# Reading a nanobody interface on SpoIIAA-like from Flexibacter flexilis

The target is SpoIIAA-like, from Flexibacter flexilis DSM 6793: MSQFKVSYDQEHFFIRAETVGFLSHEMYAEGWAQVVQLFEKHPACHRLLIVVIDGKIIPTENQHVFVDDFLPKIQTVMHGRTLKYARVIHGDLFNKISTQNLYKQIQDRLPNVTLKDFDAEENAIEWLDQL

The starting binder is a 118-residue nanobody (VHH): QVKLEESGGGLVQAGGSLRLSCAASGSTFGILENGWFRQAPGKEREFVADILVSKGRTYYADSVKGRFTIYRDNYKNTVYLQMNSLKPEDTAVYYCNAYLRSSDESYWGQGTQVTVSS

Predicted complex (target, then binder):
């Protein structure tokens, strides 16, 4: 079952998004809209964790949603700060490599984002807790 | 249900100091975070400082680090911003913000003007 769940972690003060499987364009766009809404609710927050479970190659359509539509909105709600963006990718080796390669190319194009990949959610949270 | 009221703004010469206060009243249970933001004329609102209430952890914009200190009096439900070594570039309306766990909402104050003259 595909899903995109978003929440605010009140213990460690970051926004967490979890995705499972293939996401339709509509589900992907709605999920990122929820992330923006949470940043609007938490204007002091500049930290995001995304956990990708059994992810597939992200279609070009969904890449455009993230890079062109939602990342500028997220950068606006940073109020001049750099987004600290942690990713945890679960899945087989081919999915993991493919997802990491795509996000690396996006990272190279997007100023004002500090992106880091992790094998385990605990390590990502530890990194997000650093000042 | 929560009202935030800023005070302590005013006119000060460069190099001077001011302390801003932001008092919370109403249903203030579970304030988790307080922040200070500022907006100069013709510019977008920018982050200044925040404090995580339970942990006391603070974070500052690079432009104010070492000059400004955010702190909180939990008994009074009041967050402060001590501003030292003020520069003309610090001139702005300063807004406080509070996030409440109980309502899952952020609240903003009305703003207080800080003007730093040369």
């Amino acid at each position: 079952m595909s899903q995109f769940k978003v929440s605010y972690d009140q213990e460690h003060f970051f926004i967490r998004a979890e995705t499972v499987g293939f996401l339709s364009h509509e589900m992907y766009a709605e999920g990122w809209a929820q992330v923006v809404q949470l940043f609007e609710k938490h204007p002091a927050c500049h930290r995001l964790l995304i956990v990708v479970i059994d992810g597939k190659i992200i279609p070009t359509e969904n890449q455009h949603v993230f890079v062109d539509d939602f990342l500028p909105k997220i950068q606006t709600v940073m109020h001049g700060r750099t987004l600290k963006y942690a990713r945890v990718i679960h899945g087989d080796l081919f999915n993991k490599i493919s997802t990491q390669n795509l996000y690396k190319q996006i990272q190279d194009r997007l100023p004002n984002v500090t992106l880091k990949d992790f094998d385990a959610e605990e390590n990502a949270i530890e990194w997000l807790d650093q000042l | 249900q929560v009202k935030l009221e800023e005070s302590g703004g005013g006119l000060v010469q460069a190099g001077g100091s001011l302390r801003l206060s932001c008092a919370a009243s109403g249903s203030t249970f579970g304030i988790l975070e307080n922040g200070w933001f500022r907006q100069a004329p013709g510019k977008e609102r920018e982050f200044v400082a925040d404090i995580l209430v339970s942990k006391g952890r603070t974070y500052y914009a690079d432009s104010v680090k070492g000059r400004f200190t955010i702190y909180r009096d939990n008994y009074k439900n009041t967050v402060y911003l001590q501003m030292n070594s003020l520069k003309p570039e610090d001139t702005a309306v300063y807004y406080c913000n509070a996030y409440l766990r109980s309502s899952d909402e952020s609240y903003w104050g009305q703003g207080t003007q800080v003007t730093v003259s040369s």

The site on the target includes the strand residues Tyr8, Phe13 and Arg47, the helical residues Lys41 and Asp129, and loops carrying Gln10, His42, Pro43, Ala44, His79, Arg81 and Leu131. The nanobody's CDR1 lies by Phe13, CDR2 reaches toward Asp129, and CDR3 runs past Gln10 and Lys41. Its framework covers Pro43 and His79. Numbering is sequential along each chain and follows no antibody scheme.

All structures and binding effects here are computed, and none is measured. Each variant is built on and compared with the parent, meaning the best design so far.

## K55V and N97V

With K55V and N97V on the binder, predicted affinity falls far below the parent's. Lys55 in CDR2 hydrogen-bonds to the backbone of the target's Glu11, while Asn97 in CDR3 only grazes the target's Pro43. Valine has no polar side-chain group to offer at either position. The variant finds no reliable binding orientation, and the two replacements cannot be judged separately.

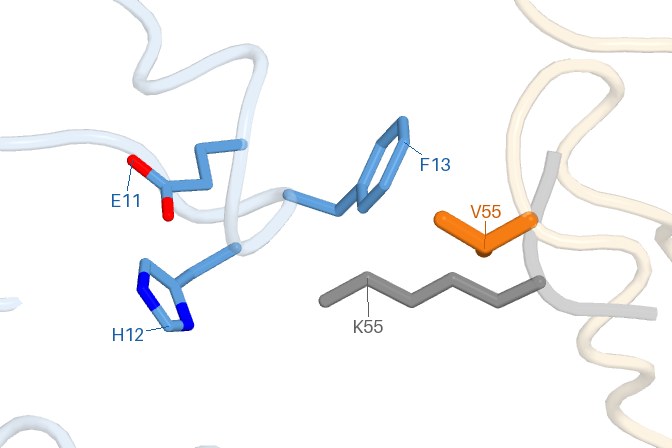
K55V beside the target's Glu11, His12 and Phe13, with the old side chain in gray, the new one in orange and target residues in blue. The close-ups each come from a single predicted structure, whose polar contacts are dashed; the text counts only contacts that most of the models share.

## S106D

S106D is worth a look because it severely impairs predicted binding. Ser106 in CDR3 hydrogen-bonds to the backbone of the target's Lys41, whereas the aspartate variant cannot be placed with confidence. A carboxylate may be unwelcome so near a backbone carbonyl and the binder's own Asp104, even with a lysine nearby.

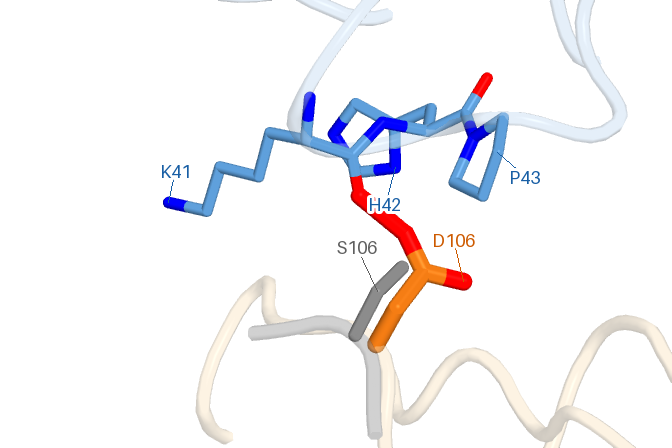
S106D beside the target's Lys41, His42 and Pro43.

## S54H and Y99R

Next come S54H and Y99R, and modelled binding worsens greatly. Ser54 in CDR2 just brushes the target's Phe13. Tyr99 in CDR3 does more, resting against the target's Tyr8 and His42 and hydrogen-bonding to Gln10. No dependable complex emerges. Arginine could be a poor substitute for that ring, especially near the target's positive Lys41, but the histidine may contribute too.

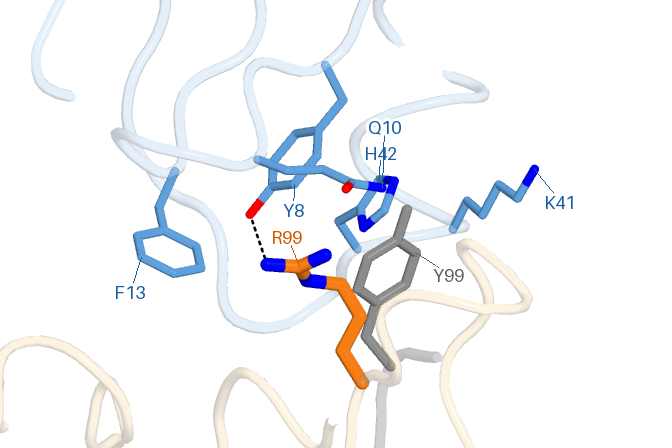
Y99R among the target's Tyr8, Gln10, Phe13, Lys41 and His42.

## S106Y

Within the binder, S106Y leaves predicted affinity about the same. Tyrosine gives up serine's bond to the target's Lys41 backbone, but lies against His42 and Pro43 and hydrogen-bonds to His42.

Elsewhere, the binder's Phe47 gains contact with the target's Ala44, and Arg57 forms a salt bridge with the target's Asp129. The binder's Phe37 and Phe47 lose their links to the target's His79, and Arg101 stops leaning on the target's Gln10. These gains and losses seem to cancel. Ser106's hydrogen bond is evidently replaceable, so its loss alone is unlikely to explain S106D.

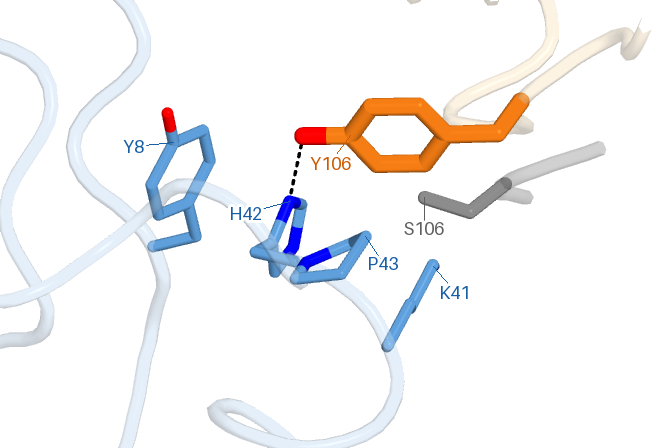
S106Y beside the target's Tyr8, Lys41, His42 and Pro43.

## D104Y and S106D

A note on D104Y with S106D: computed binding goes far down. Asp104 in CDR3 forms a salt bridge with the target's Lys41, and Ser106 bonds to that lysine's backbone. Both side chains are replaced, and the binder's position becomes uncertain. S106D is already very damaging alone, so this says little about tyrosine at 104.

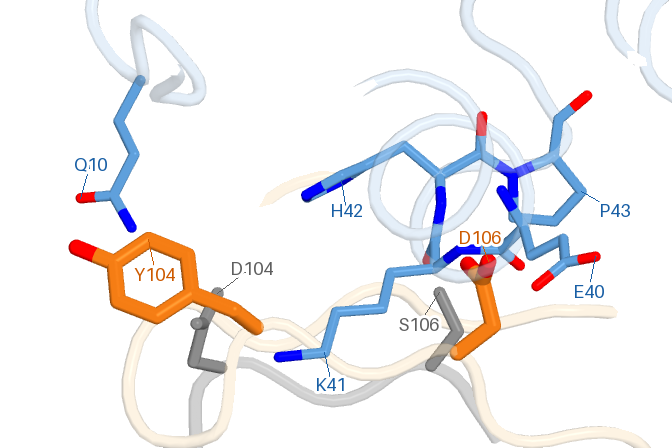
D104Y and S106D, laid onto the earlier design's pose, near the target's Gln10, Lys41, His42 and Pro43.

## Y99S

Here's what Y99S does to this binder: it lowers predicted affinity. Serine loses tyrosine's contacts with the target's Tyr8 and Gln10 and only skims Lys41, His42 and Pro43. The binder's Asp104 and Ser106 also let go of the target's Lys41, although Phe47 gains contact with the target's Ala44. The ring probably both fills space and steadies the neighboring stretch of CDR3.

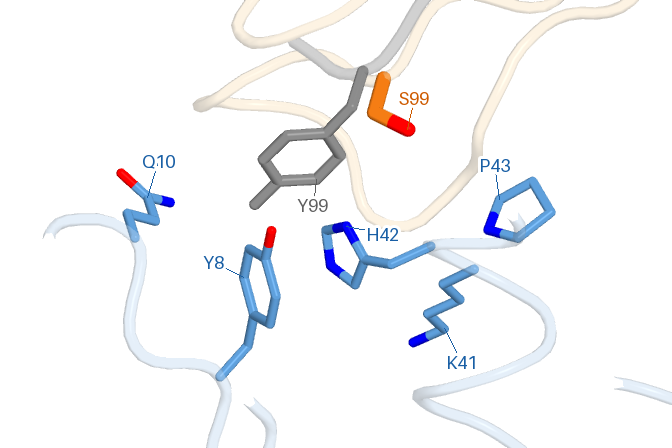
Y99S among the target's Tyr8, Gln10, Lys41, His42 and Pro43.

## Y59W

The Y59W variant roughly matches the parent in predicted affinity. Tyr59 in CDR2 rests against the target's Arg81, while tryptophan contacts Arg47 and Leu131 instead. The binder's Arg57 gains a salt bridge with the target's Asp129, and Ser106 meets the target's Pro43. Either ring can lie against an arginine, which may be why the larger one brings no clear advantage.

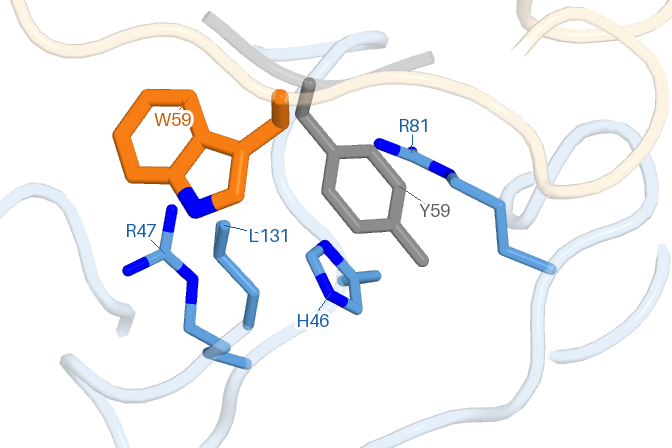
Y59W near the target's His46, Arg47, Arg81 and Leu131.

## S106P

S106P deserves attention because it sharply weakens modelled binding. The hydroxyl that bonds to the target's Lys41 backbone is gone, and no convincing binding arrangement is found. Proline also removes a backbone NH and restricts the chain's geometry. Since tyrosine is tolerated here, distortion of CDR3 is a plausible cause.

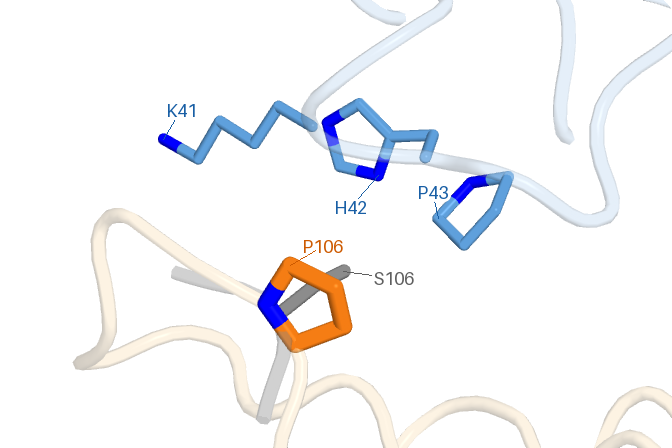
S106P beside the target's Lys41, His42 and Pro43.

## N97K

The replacement reported here is N97K, and predicted binding worsens. Asparagine and lysine both make only glancing contact with the target's Pro43, so the visible differences lie elsewhere. The binder's Phe37 and Phe47 lose their links to the target's His79, and Ser106 loses its bond to the target's Lys41. A long, charged side chain at the base of CDR3 may disturb how the binder sits.

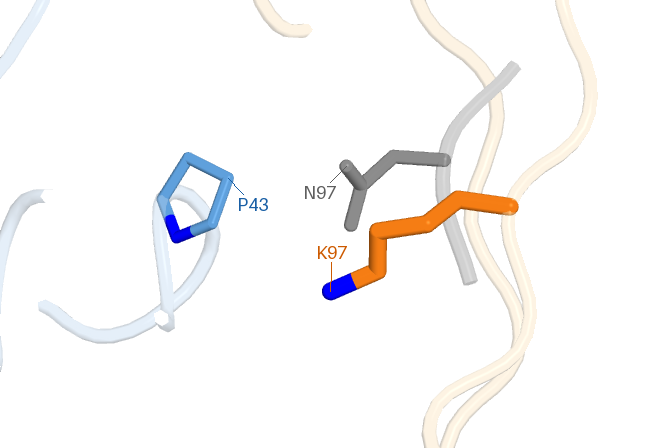
N97K next to the target's Pro43.

## E33Y and K55N

Together, E33Y and K55N decrease the binder's expected affinity. Glu33 in CDR1 hydrogen-bonds to the target's Tyr8 and touches Phe13. Tyrosine instead bonds to His42 and rests against Ala44. The shorter Asn55 loses lysine's bond to the target's Glu11 backbone and finds no lasting partner. The new contacts apparently fail to repay the old, though either replacement could be responsible.

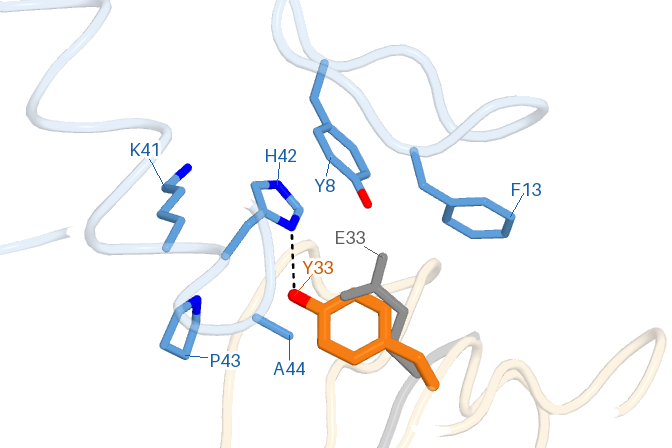
E33Y among the target's Tyr8, Phe13, His42 and Ala44.

## R57N and S106A

On R57N with S106A: predicted binding drops steeply. Arg57 in CDR2 bonds to the backbone of the target's Asp129 and lies along Leu131, a reach that asparagine probably cannot match. Alanine at 106 has neither serine's hydroxyl nor tyrosine's broad surface. With both ends of the interface altered, no trustworthy complex is obtained, and the blame cannot be divided.

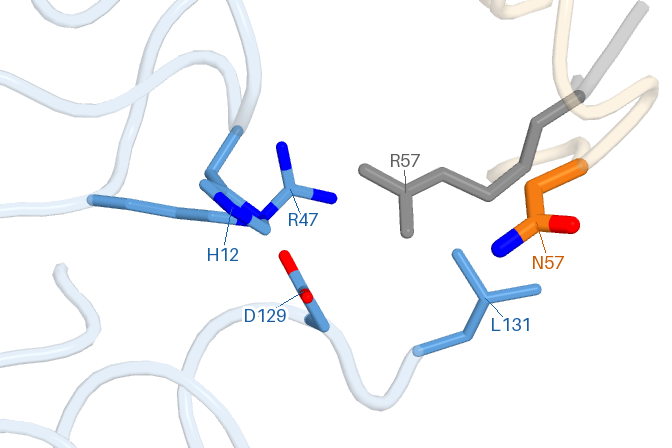
R57N near the target's His12, Arg47, Asp129 and Leu131.

## L32A and L52I

Here's what L32A and L52I do to this binder: they raise predicted affinity. Leu32 in CDR1 touches the target's Gln10 and Phe13, and alanine keeps only the Phe13 contact. In CDR2, isoleucine meets Phe13 as leucine does.

The gain appears at the binder's Arg101, which adds hydrogen bonds to the target's Gln10, involving the backbone of each residue. Trimming Leu32 may give CDR3 room to settle there, but neither replacement is tested alone. Both are carried forward, and this variant becomes the parent.

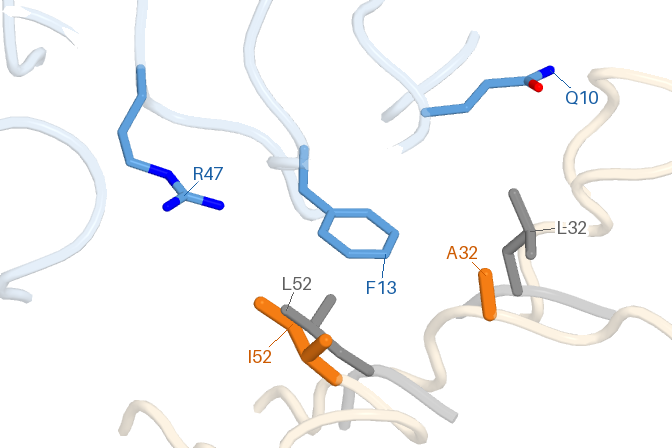
L32A and L52I near the target's Gln10, Phe13 and Arg47.

## K55Y

With K55Y on the binder, computed affinity stays close to the new parent's. In this parent, Lys55 only brushes the target's Glu11, His12 and Asp129, and tyrosine just grazes Glu11. The binder's Asp50 picks up contact with the target's Ala44. Position 55 seems to contribute little in this setting, and the lysine stays.

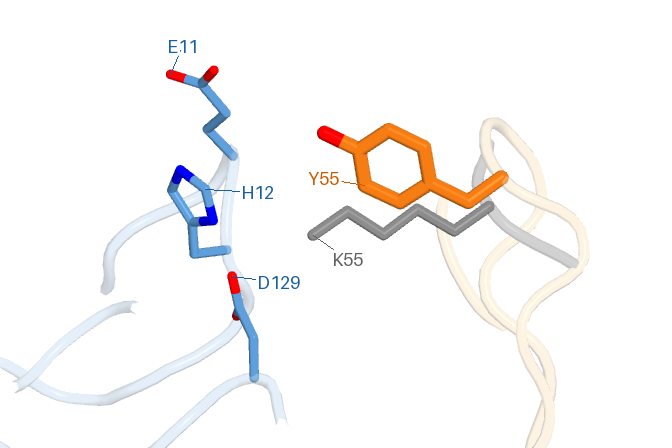
K55Y near the target's Glu11, His12 and Asp129.

## R57Y and D104T

R57Y with D104T is worth a look because the pair badly impairs predicted binding. In the parent, Arg57 engages the target's Asp129 and Leu131. Asp104 hydrogen-bonds to the target's Gln10 and holds Lys41 through both its backbone and a salt bridge. The variant has no well-defined bound position. Each replacement removes a charge that faces an opposite one, so either could be costly.

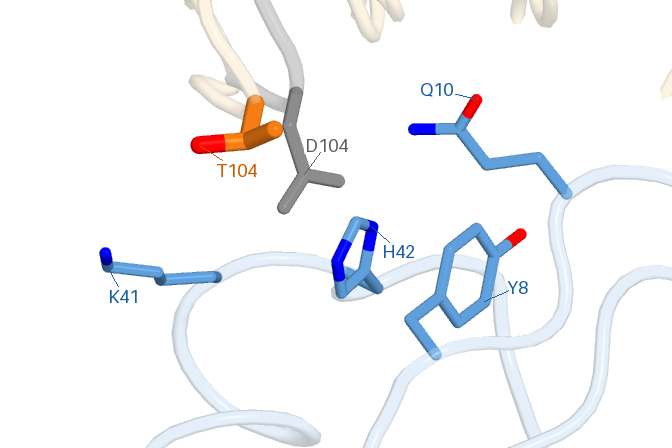
D104T near the target's Tyr8, Gln10, Lys41 and His42.

## Y99D

For Y99D, the consequence is that modelled binding becomes far worse. Aspartate hydrogen-bonds to the target's His42, but loses the ring's contacts with Tyr8 and His42 and the bond to Gln10. The binder's Arg101 loosens its hold on the target's Gln10, and Asp104 loses its backbone bond to the target's Lys41. A new bond from the binder's Tyr59 to the target's Arg47 does not compensate. As with serine, a small side chain seems to leave CDR3 unsupported, and a partly buried charge may add to the cost.

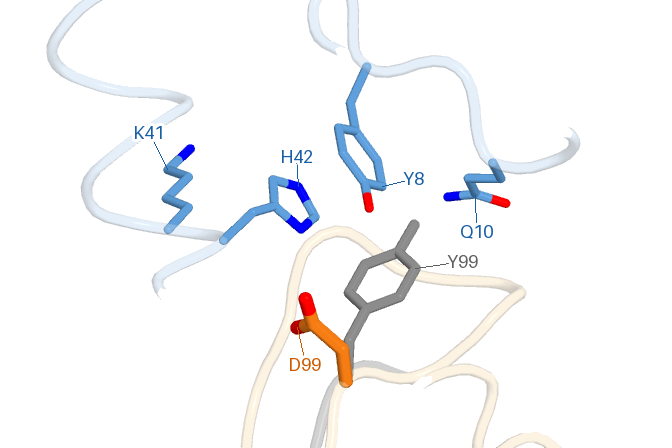
Y99D among the target's Tyr8, Gln10, Lys41 and His42.

## R101E and S106D

Within the binder, R101E and S106D greatly decrease predicted affinity. Arg101 in CDR3 lies against the target's Gln10 and hydrogen-bonds with it, while Ser106 bonds to the target's Lys41 backbone. Now more acidic, the binder cannot be positioned reliably. S106D alone is very harmful in the starting design, so the effect of reversing the charge at 101 remains open.

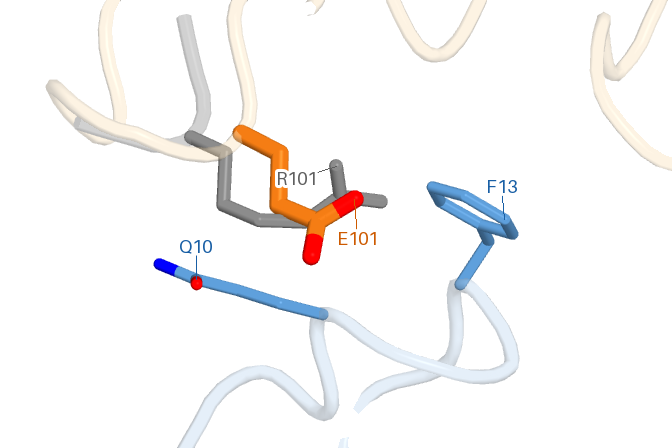
R101E beside the target's Gln10 and Phe13.

## N97I and D104H

A note on N97I with D104H: expected binding goes down a long way. Isoleucine only skims the target's Pro43 and Ala44, adding little over asparagine. His104 keeps a hydrogen bond to the target's Gln10 and rests against it, but loses both links to Lys41. The missing salt bridge is a reasonable suspect. However, N97K shows that position 97 can matter despite its slight contact.

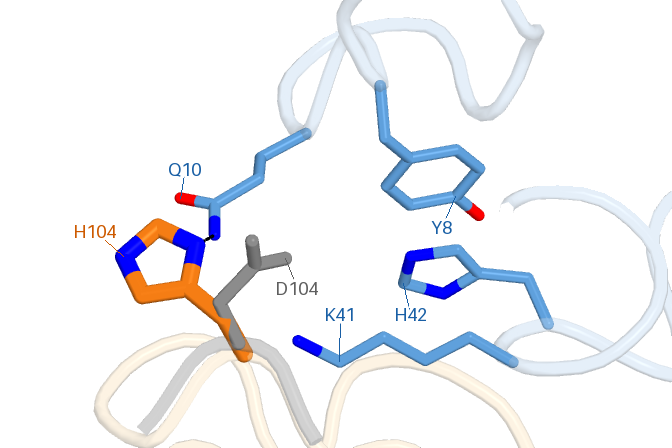
D104H near the target's Tyr8, Gln10, Lys41 and His42.

## S106Y on the parent carrying L32A and L52I

Here's what S106Y does to this parent: it raises predicted affinity. Tyrosine again exchanges the bond to the target's Lys41 backbone for a hydrogen bond to His42 and close contact with His42 and Pro43. In the binder's framework, Glu44 and Glu46 now meet the target's His79, with Glu44 forming a hydrogen bond. Lost are the contacts from the binder's Phe37 to the target's His79, from Tyr59 to the target's Leu131, and from the Asp104 backbone to the target's Lys41.

The same replacement is about neutral in the starting design. Here the binder keeps its hold on the target's Gln10 and His79, which may let the ring's added surface pay off. S106Y is carried forward.

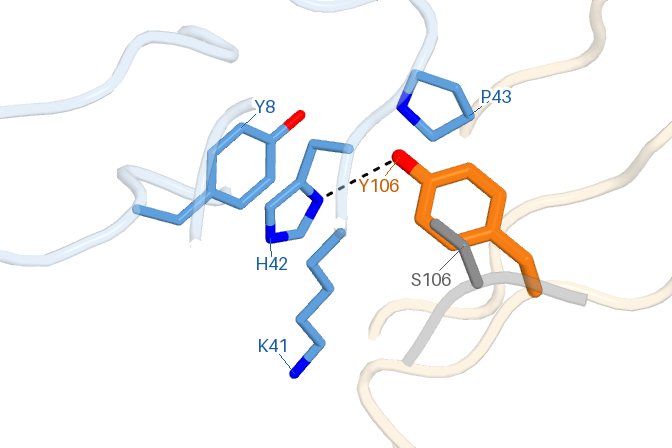
S106Y beside the target's Tyr8, Lys41, His42 and Pro43.

## The resulting design

The best design overall carries L32A, L52I and S106Y: QVKLEESGGGLVQAGGSLRLSCAASGSTFGIAENGWFRQAPGKEREFVADIIVSKGRTYYADSVKGRFTIYRDNYKNTVYLQMNSLKPEDTAVYYCNAYLRSSDEYYWGQGTQVTVSS

Its predicted binding is far better than the starting design's, although the modelled interface is only moderately certain.

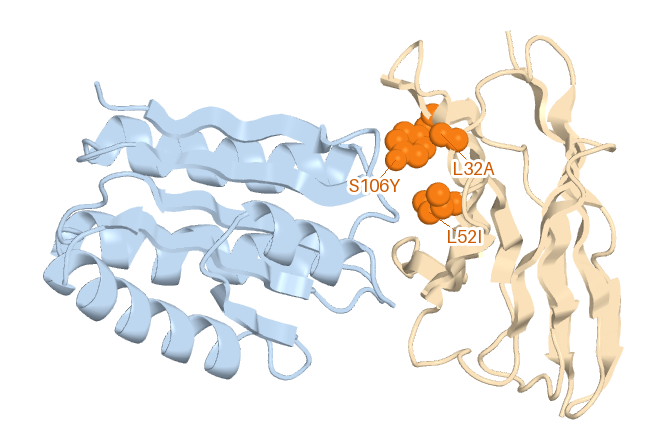
The whole final complex, with the target in pale blue, the binder in pale orange and side chains that differ from the start as orange spheres.

## What this target wants from a binder

The predictions favor a CDR3 that fits closely around the target's Tyr8, Gln10, Lys41, His42 and Pro43. The clearest preference is for tyrosine at binder position 99, offering a ring and a hydrogen-bonding tip. A second tyrosine at 106 helps when Ala32 and Ile52 are present, a compact hydrophobic pair against the target's Phe13.

The predictions also support keeping the binder's Asp104 opposite the target's Lys41, Arg101 against Gln10, and Arg57 by Asp129 and Leu131. That evidence is weaker, because these residues are only ever replaced in pairs. The binder's framework completes the interface: Phe37, Phe47 and Trp108 cover the target's Pro43 and Ala44, while Glu44, Glu46 and the Phe47 backbone meet His79.

There is some latitude in the binder's CDR2, where tryptophan at 59 and tyrosine at 55 each make little computed difference. The replacements to avoid, on these predictions, are serine or aspartate at 99, aspartate or proline at 106, and lysine in place of Asn97.